Interviewer: The target is a DUF3194 domain-containing protein from Thermoprotei, possibly a single domain of it: MKKKYVINLGINLNSLTETFLEELVIKVNEFIRRSIVSKINLGRDLEVNTSITVELSNSLTCDVLVELISSKPIPIEYEVIIDNIIDDAFKLLEDMLLEVSSNDSGSKH

The starting binder is a nanobody, numbered sequentially rather than by an antibody scheme: QVQLVESGGGLVQAGGSLRLSCAASGSIRRAYIIGWYRQAPGKQRELVAAIYGGGSINYADSVKGRFTLSRDNAKNTVYLQMNSLKPEDTAVYYCNVFGVRDYWGQGTQVTVSS

Backbone model:
Amino acid sequence: MKKKYVINLGINLNSLTETFLEELVIKVNEFIRRSIVSKINLGRDLEVNTSITVELSNSLTCDVLVELISSKPIPIEYEVIIDNIIDDAFKLLEDMLLEVSSNDSGSKH
Amino acid sequence: QVQLVESGGGLVQAGGSLRLSCAASGSIRRAYIIGWYRQAPGKQRELVAAIYGGGSINYADSVKGRFTLSRDNAKNTVYLQMNSLKPEDTAVYYCNVFGVRDYWGQGTQVTVSS
Repeated sequence: MKKKYVINLGINLNSLTETFLEELVIKVNEFIRRSIVSKINLGRDLEVNTSITVELSNSLTCDVLVELISSKPIPIEYEVIIDNIIDDAFKLLEDMLLEVSSNDSGSKH
Repeated sequence: QVQLVESGGGLVQAGGSLRLSCAASGSIRRAYIIGWYRQAPGKQRELVAAIYGGGSINYADSVKGRFTLSRDNAKNTVYLQMNSLKPEDTAVYYCNVFGVRDYWGQGTQVTVSS
């Protein structure tokens, strides 16, 4: 499953550092993997691969790829579960963006 | 800064019960996953039970029907009620609060004798 986040927040993108963007990738990936382990029975037959890419230019985007690999048919409900997990990961990403924006010591809007 | 303090661990005979508590000493706003993990000697840390945003609770298959996770928002505390304990439940149990910021407790030992 592949999903893309495009920022829709009115924050200053110029203040985002490379270190912070790396932190976003790590947190999004950790959230997704923890959520999959909690909600999906992996057993011995199911392998999970995740790929997270954050890009910052005139906008910020986050691309998420989650691949399930199995020797058996994968239950259709797992696609819905993963879809919801990725949506929640994007909410976490937005909260990280809002938190780093609110830590600015200057005037607040 | 948040500290997590676990309590309620100990030695219990098989078939017995324990209640673990995890009290947070500060704000845990925007927590996305709150729950319990455990680690037995020589094994990897594994999920026991977690509360997700929206209030859904997930249990490891090995504890379903025996363990109950609950949260007291007024006390900023998470509980793990462990019933029908088995020797294979013997482990160090860790409280975890995962979100924008991550917090782990020091762990509490649970030992179940046969």

Where do they meet?

Designer: On a helical surface. The binder's CDR1 lies against target F31 and L92, CDR2 against S35 and S38, and CDR3 spans K27 to R34 and D95 to E99. Every structure and change in binding here is computed, not measured.

Interviewer: The opening round is F98Q. Binder F98 rests against target K27, E30, F31 and R34. How does recognition change?

Designer: Predicted recognition worsens sharply, and no reliable complex emerges. A flexible, polar amide probably cannot replace a ring lying against F31 and the aliphatic stems of its charged neighbours.

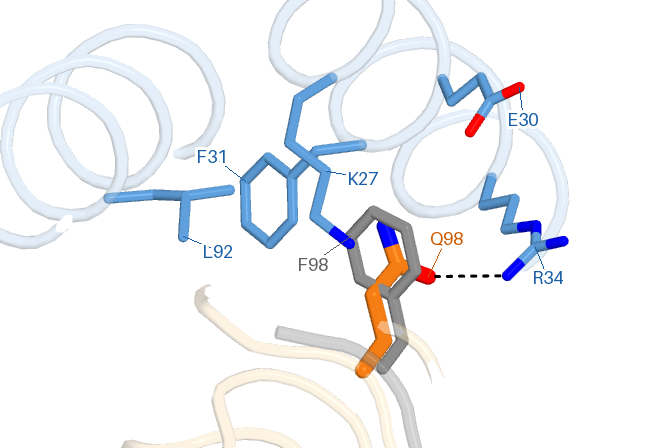
F98Q near target K27, E30, F31 and R34, with the old side chain gray, the new one orange and target residues blue. Throughout, dashed lines are the polar contacts of just the one model drawn; the text counts only contacts that most of the models share.

Interviewer: Binder V100 sits against target D95, M96 and E99. Would binding suffer with V100Q?

Designer: Yes, severely, by prediction, and the binder's placement becomes uncertain. The spot beside M96 seems to suit something compact and hydrophobic.

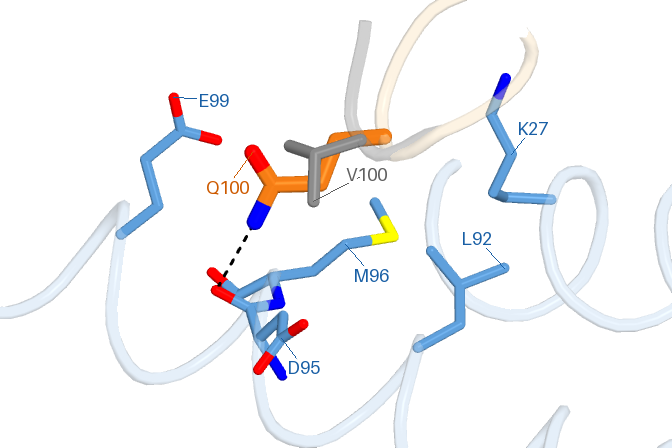
V100Q beside target D95, M96 and E99.

Interviewer: Take R30K/Y32E. Binder R30 has no steady partner, while Y32 contacts target F31 and L92 and hydrogen-bonds to D95 and the K91 and L92 backbone. How does this compare?

Designer: It is predicted to bind far worse, without a dependable pose. Replacing a ring with an acid beside D95 is a plausible cause, but the substitutions aren't separated.

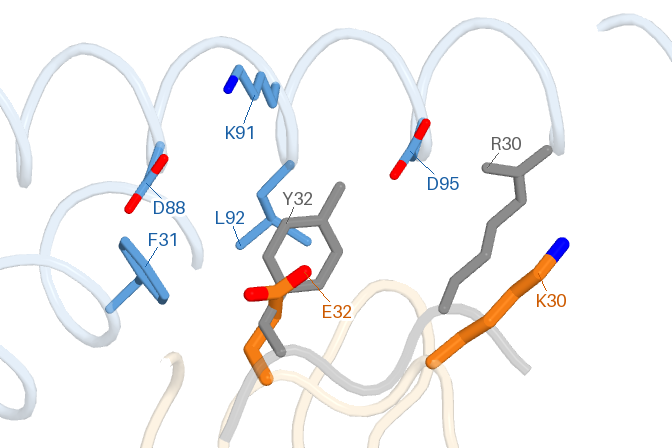
R30K/Y32E with target F31, K91, L92 and D95.

Interviewer: What does R30E alone do to recognition, given that arginine's lack of a steady contact?

Designer: Modelled recognition falls steeply, and no clear arrangement forms. Lost contacts don't explain it, though the new negative charge may be repelled by nearby target D95.

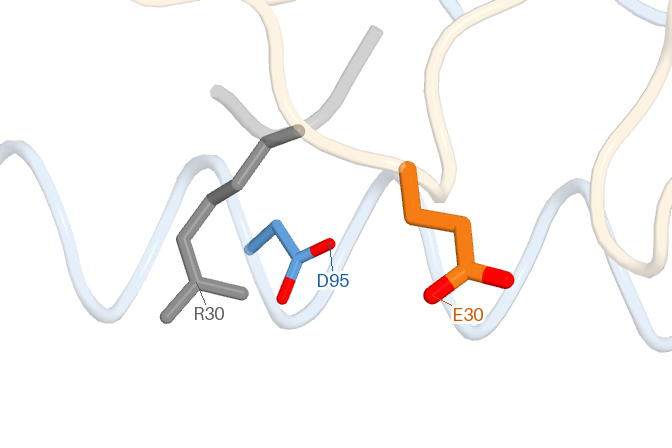
R30E laid onto the earlier design's pose, with target D95.

Interviewer: Binder Y52 leans on target S35 and S38. Would Y52W cost binding?

Designer: No, predicted binding improves, and this becomes the working design. Tryptophan keeps those contacts, reaches target F31 and K39, and hydrogen-bonds to S35. A more hydrophobic aromatic face probably covers this stretch of helix better.

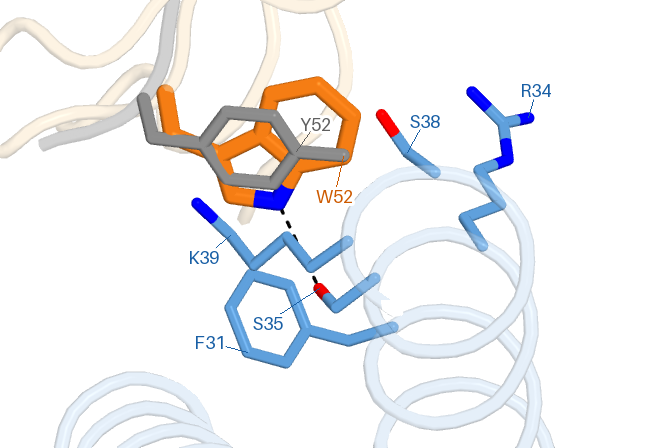
Y52W against target F31, S35, S38 and K39.

Interviewer: W52M/N58W replaces that tryptophan along with binder N58, which touches target S38 and hydrogen-bonds to its backbone. How does it measure up?

Designer: Computed binding is far weaker. M52 touches only target R34 and S38, while W58 meets V37 and S38 without the hydrogen bond. Binder Y32 also loses target K91, and binder S56 loses K39. Either substitution could be responsible.

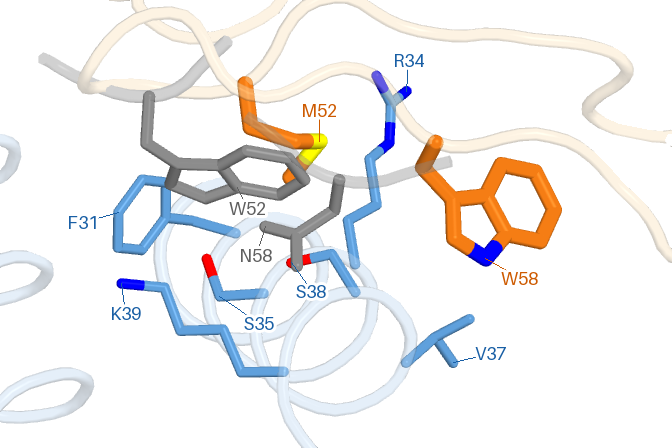
W52M/N58W around target R34, V37, S38 and K39.

Interviewer: How does W52Q affect recognition, replacing the ring against target F31, S35, S38 and K39?

Designer: Recognition is predicted to deteriorate greatly, leaving the pose unresolved. Glutamine can hydrogen-bond, but presumably offers too little flat surface.

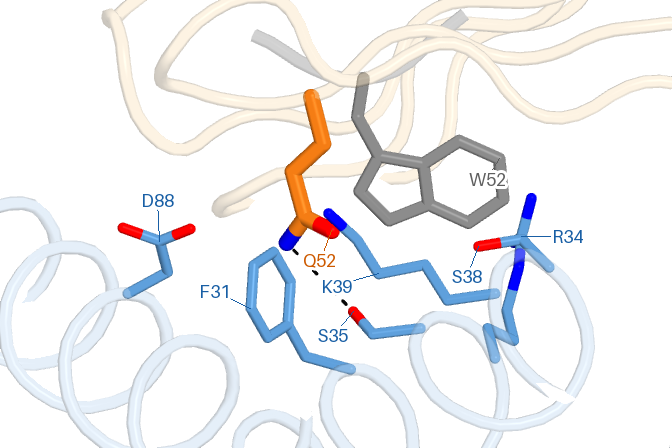
W52Q near target F31, S35, S38 and K39.

Interviewer: In the working design, binder R30 grazes target D95, and F98 still lies against K27, E30, F31 and R34. Would R30V/F98M hurt?

Designer: Yes, expected binding drops a long way. V30 still grazes D95, and M98 keeps all but K27, which forms a salt bridge with binder D102. Losing the ring, the positive charge or both may be the cause.

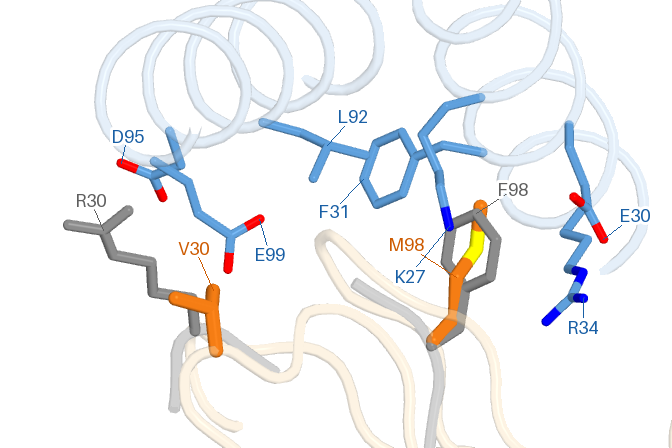
R30V/F98M with target K27, E30, F31, R34 and D95.

Interviewer: With N58W/G99S, the binder changes its asparagine at target S38 and a glycine whose backbone hydrogen-bonds to target K27. Where does that leave it?

Designer: Far behind the working design in predicted binding. S99 keeps its bond, but W58 touches S38 without one. Binder W52 loses target F31, and Y32 loses its bond to the L92 backbone. Despite new contacts from binder Y32 and F98, the added bulk may shift the fit unfavorably.

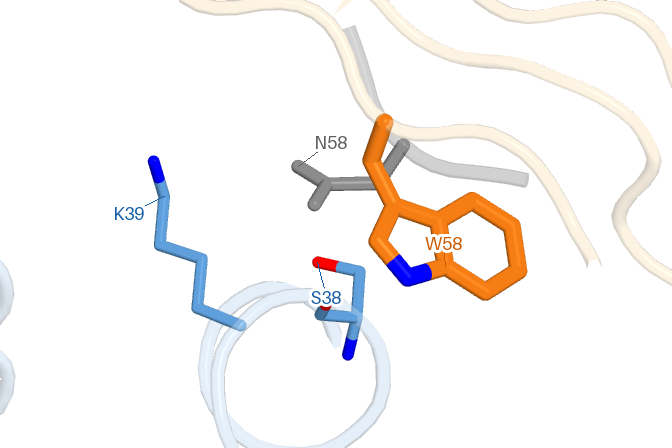
N58W beside target S38 and K39.

Interviewer: Binder R101 forms a salt bridge with target E99. Does R101K alter recognition?

Designer: Predicted recognition is about unchanged, and the working design keeps arginine. Lysine only brushes target K27 and E99, suggesting that the bridge contributes little.

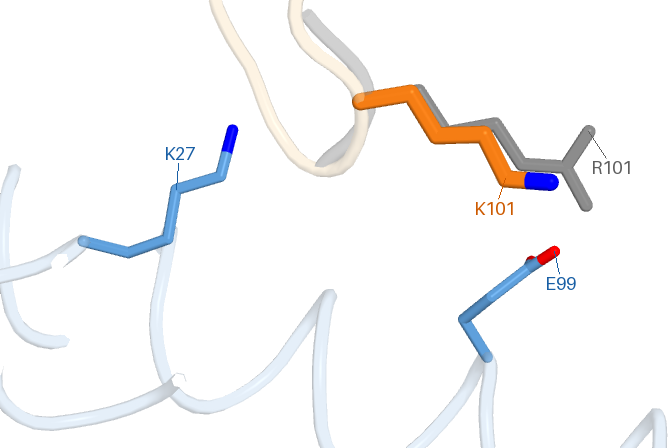
R101K with target K27 and E99.

Interviewer: Binder S56 hydrogen-bonds to target K39, and D102 sits near the like-charged target E30. Would binding suffer with S56A/D102G?

Designer: Yes, heavily in the prediction, with no trustworthy placement. Any relief from repulsion may be outweighed by the missing hydroxyl or a floppier CDR3.

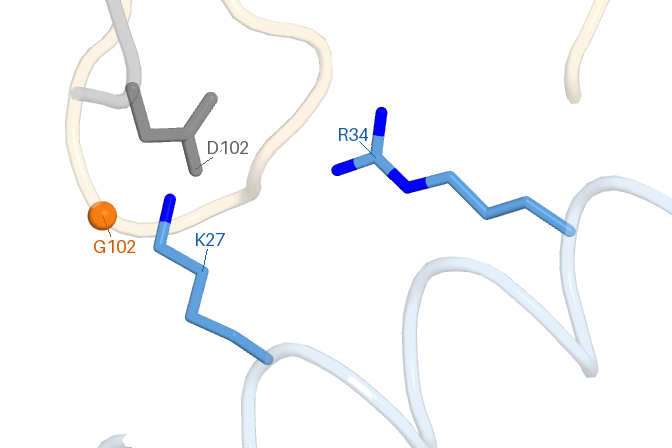
D102G laid onto the earlier design's pose, with target K27 and R34.

Interviewer: G99A adds just a methyl where the binder's backbone bonds to target K27. How does it compare?

Designer: It is modelled to bind much worse. That bond survives, but binder Y32 loses target K91 and its bond to the L92 backbone. Perhaps only glycine's size or flexibility lets the neighbouring loops seat properly.

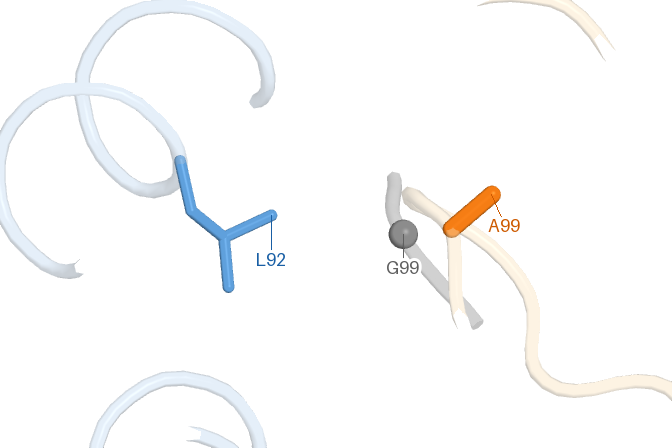
G99A with target L92.

Interviewer: Binder W52 covers target F31, S35, S38 and K39 and hydrogen-bonds to S35. What happens to recognition with W52F?

Designer: It is predicted to stay about level, and tryptophan is retained. Phenylalanine touches S35, S38 and K39, without the F31 contact or hydrogen bond. Binder S56 releases K39, while R30 gains a salt bridge to target D95. A hydrophobic ring seems to matter more than tryptophan's hydrogen bond.

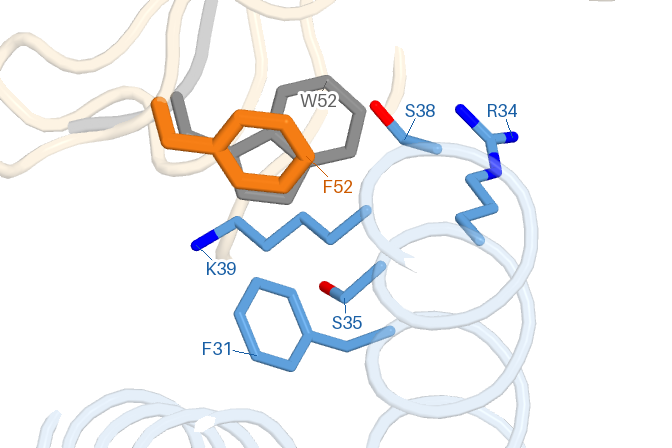
W52F near target F31, S35, S38 and K39.

Interviewer: W52L/V100E changes the same tryptophan and the valine against target D95, M96 and E99. Would binding be harmed?

Designer: Yes, the expected loss is large, and the complex is poorly defined. An acid between target acids should be unfavorable, though the missing ring could matter too.

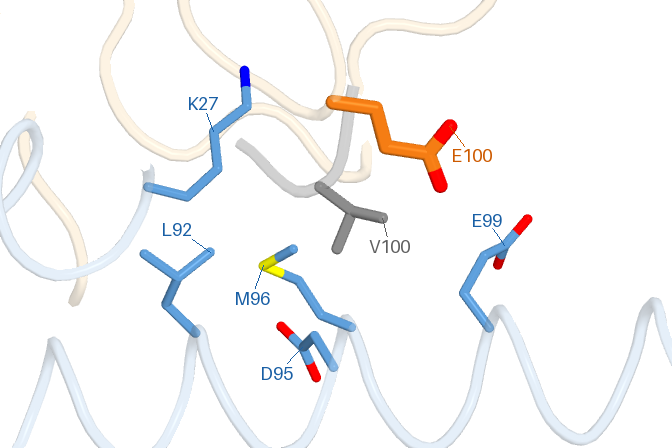
V100E near target D95, M96 and E99.

Interviewer: How does W52E compare, putting an acid where tryptophan meets target F31, S35, S38 and K39?

Designer: Predicted binding is worse, though less drastically than with glutamine. E52 hydrogen-bonds to S38 and forms a salt bridge with K39. Binder R30 gains a bridge to target D95, but S56 loses K39 and V100 loses E99. Charge pairing probably repays only part of the lost aromatic surface.

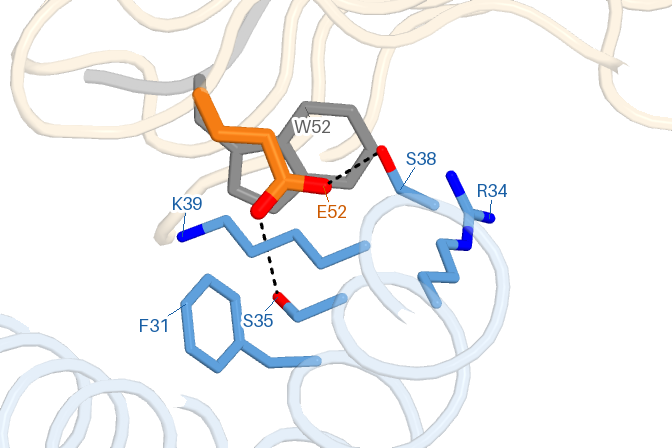
W52E with target S35, S38 and K39.

Interviewer: Y32H/R101Y replaces the binder's tyrosine at target F31, K91, L92 and D95, and its arginine paired with target E99. How does recognition respond?

Designer: Predicted recognition improves, and both substitutions join the working design. H32 still touches F31, K91 and L92 and hydrogen-bonds to D95, though the backbone bonds go. Y101 lies against E99 and hydrogen-bonds to it. Binder R30 gains a salt bridge to D95, and N58 a hydrogen bond to target K39. Rings combining surface contact with hydrogen bonding may suit these acidic sites, but neither substitution can take the credit alone.

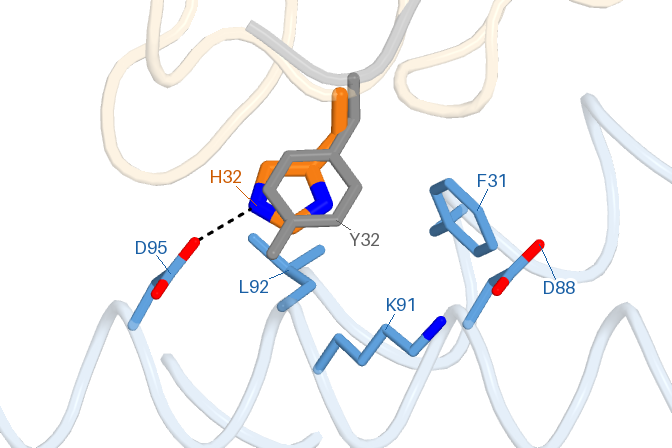
Y32H among target F31, K91, L92 and D95.

Interviewer: Would F98W/V100H damage binding, enlarging the binder's contacts with target K27, E30, F31 and R34 and with D95, M96 and E99?

Designer: Yes, predicted binding falls dramatically, and no convincing pose remains. One or both side chains may be too large.

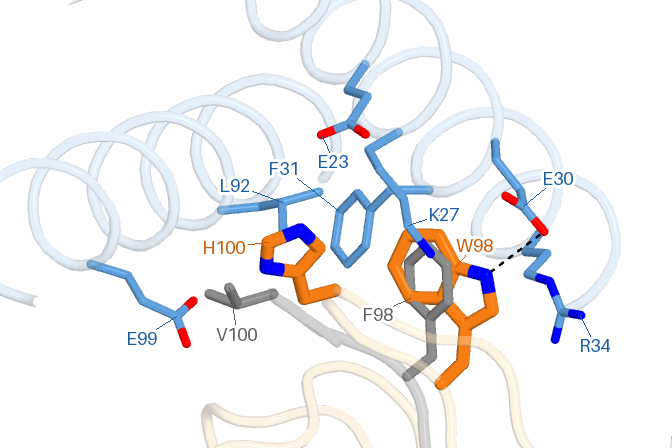
F98W/V100H with target K27, E30, F31, R34 and E99.

Interviewer: W52T/F98V shrinks the binder's rings on either side of target F31. How does it stand against the working design?

Designer: Computed binding is far poorer, with the orientation in doubt. Short, branched side chains probably leave too much of the helix uncovered.

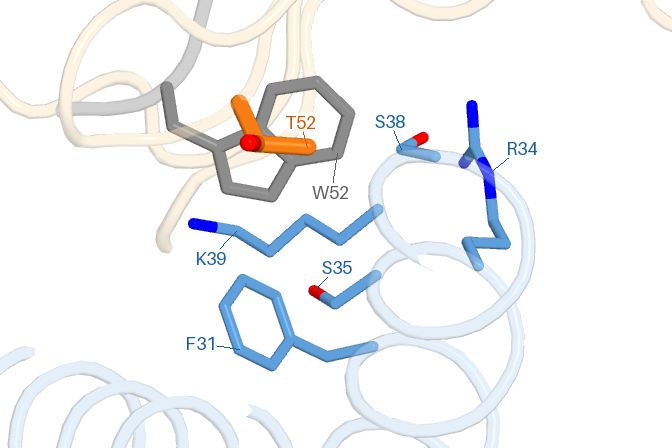
W52T near target F31, S35, S38 and K39.

Interviewer: W52N/N96Q changes the tryptophan over target S35 and S38, and the binder asparagine that hydrogen-bonds to R34. What becomes of recognition?

Designer: It is predicted to worsen greatly, and the binder finds no settled position. Ring loss could be enough, so the effect of the longer amide at 96 is unknown.

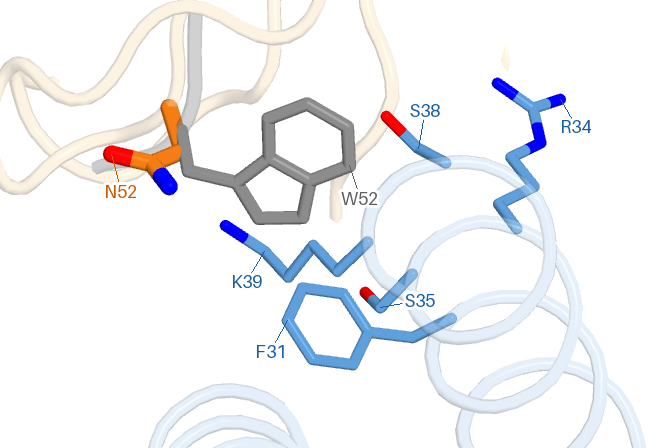
W52N laid onto the earlier design's pose, with target F31, S35, S38 and K39.

Interviewer: Which design is best overall?

Designer: The one carrying Y32H/Y52W/R101Y, which has a confidently modelled interface and far better predicted binding than the start: QVQLVESGGGLVQAGGSLRLSCAASGSIRRAHIIGWYRQAPGKQRELVAAIWGGGSINYADSVKGRFTLSRDNAKNTVYLQMNSLKPEDTAVYYCNVFGVYDYWGQGTQVTVSS

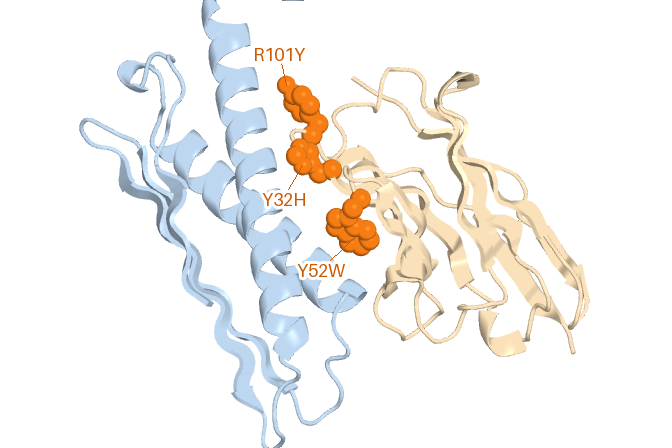
The whole final complex, with the target pale blue, the binder pale orange and side chains that differ from the start as orange spheres.

Interviewer: What does this target want from a binder?

Designer: The predictions favor hydrophobic rings along the helix bearing target F31: phenylalanine at binder position 98, and tryptophan or phenylalanine at 52. They favor compact valine at 100 against target M96, glycine at 99, and arginine at 30 near target D95. Histidine at 32 and tyrosine at 101 work as a pair, hydrogen-bonding to target D95 and E99. Binder S56, N58, N96 and D102 supply polar contacts to target K39 and R34, though their individual worth is unsettled.

The predictions argue against giving up the rings at 52 or 98, adding even a methyl at 99, putting a longer polar side chain at 100, or bringing acids toward target D95 and E99.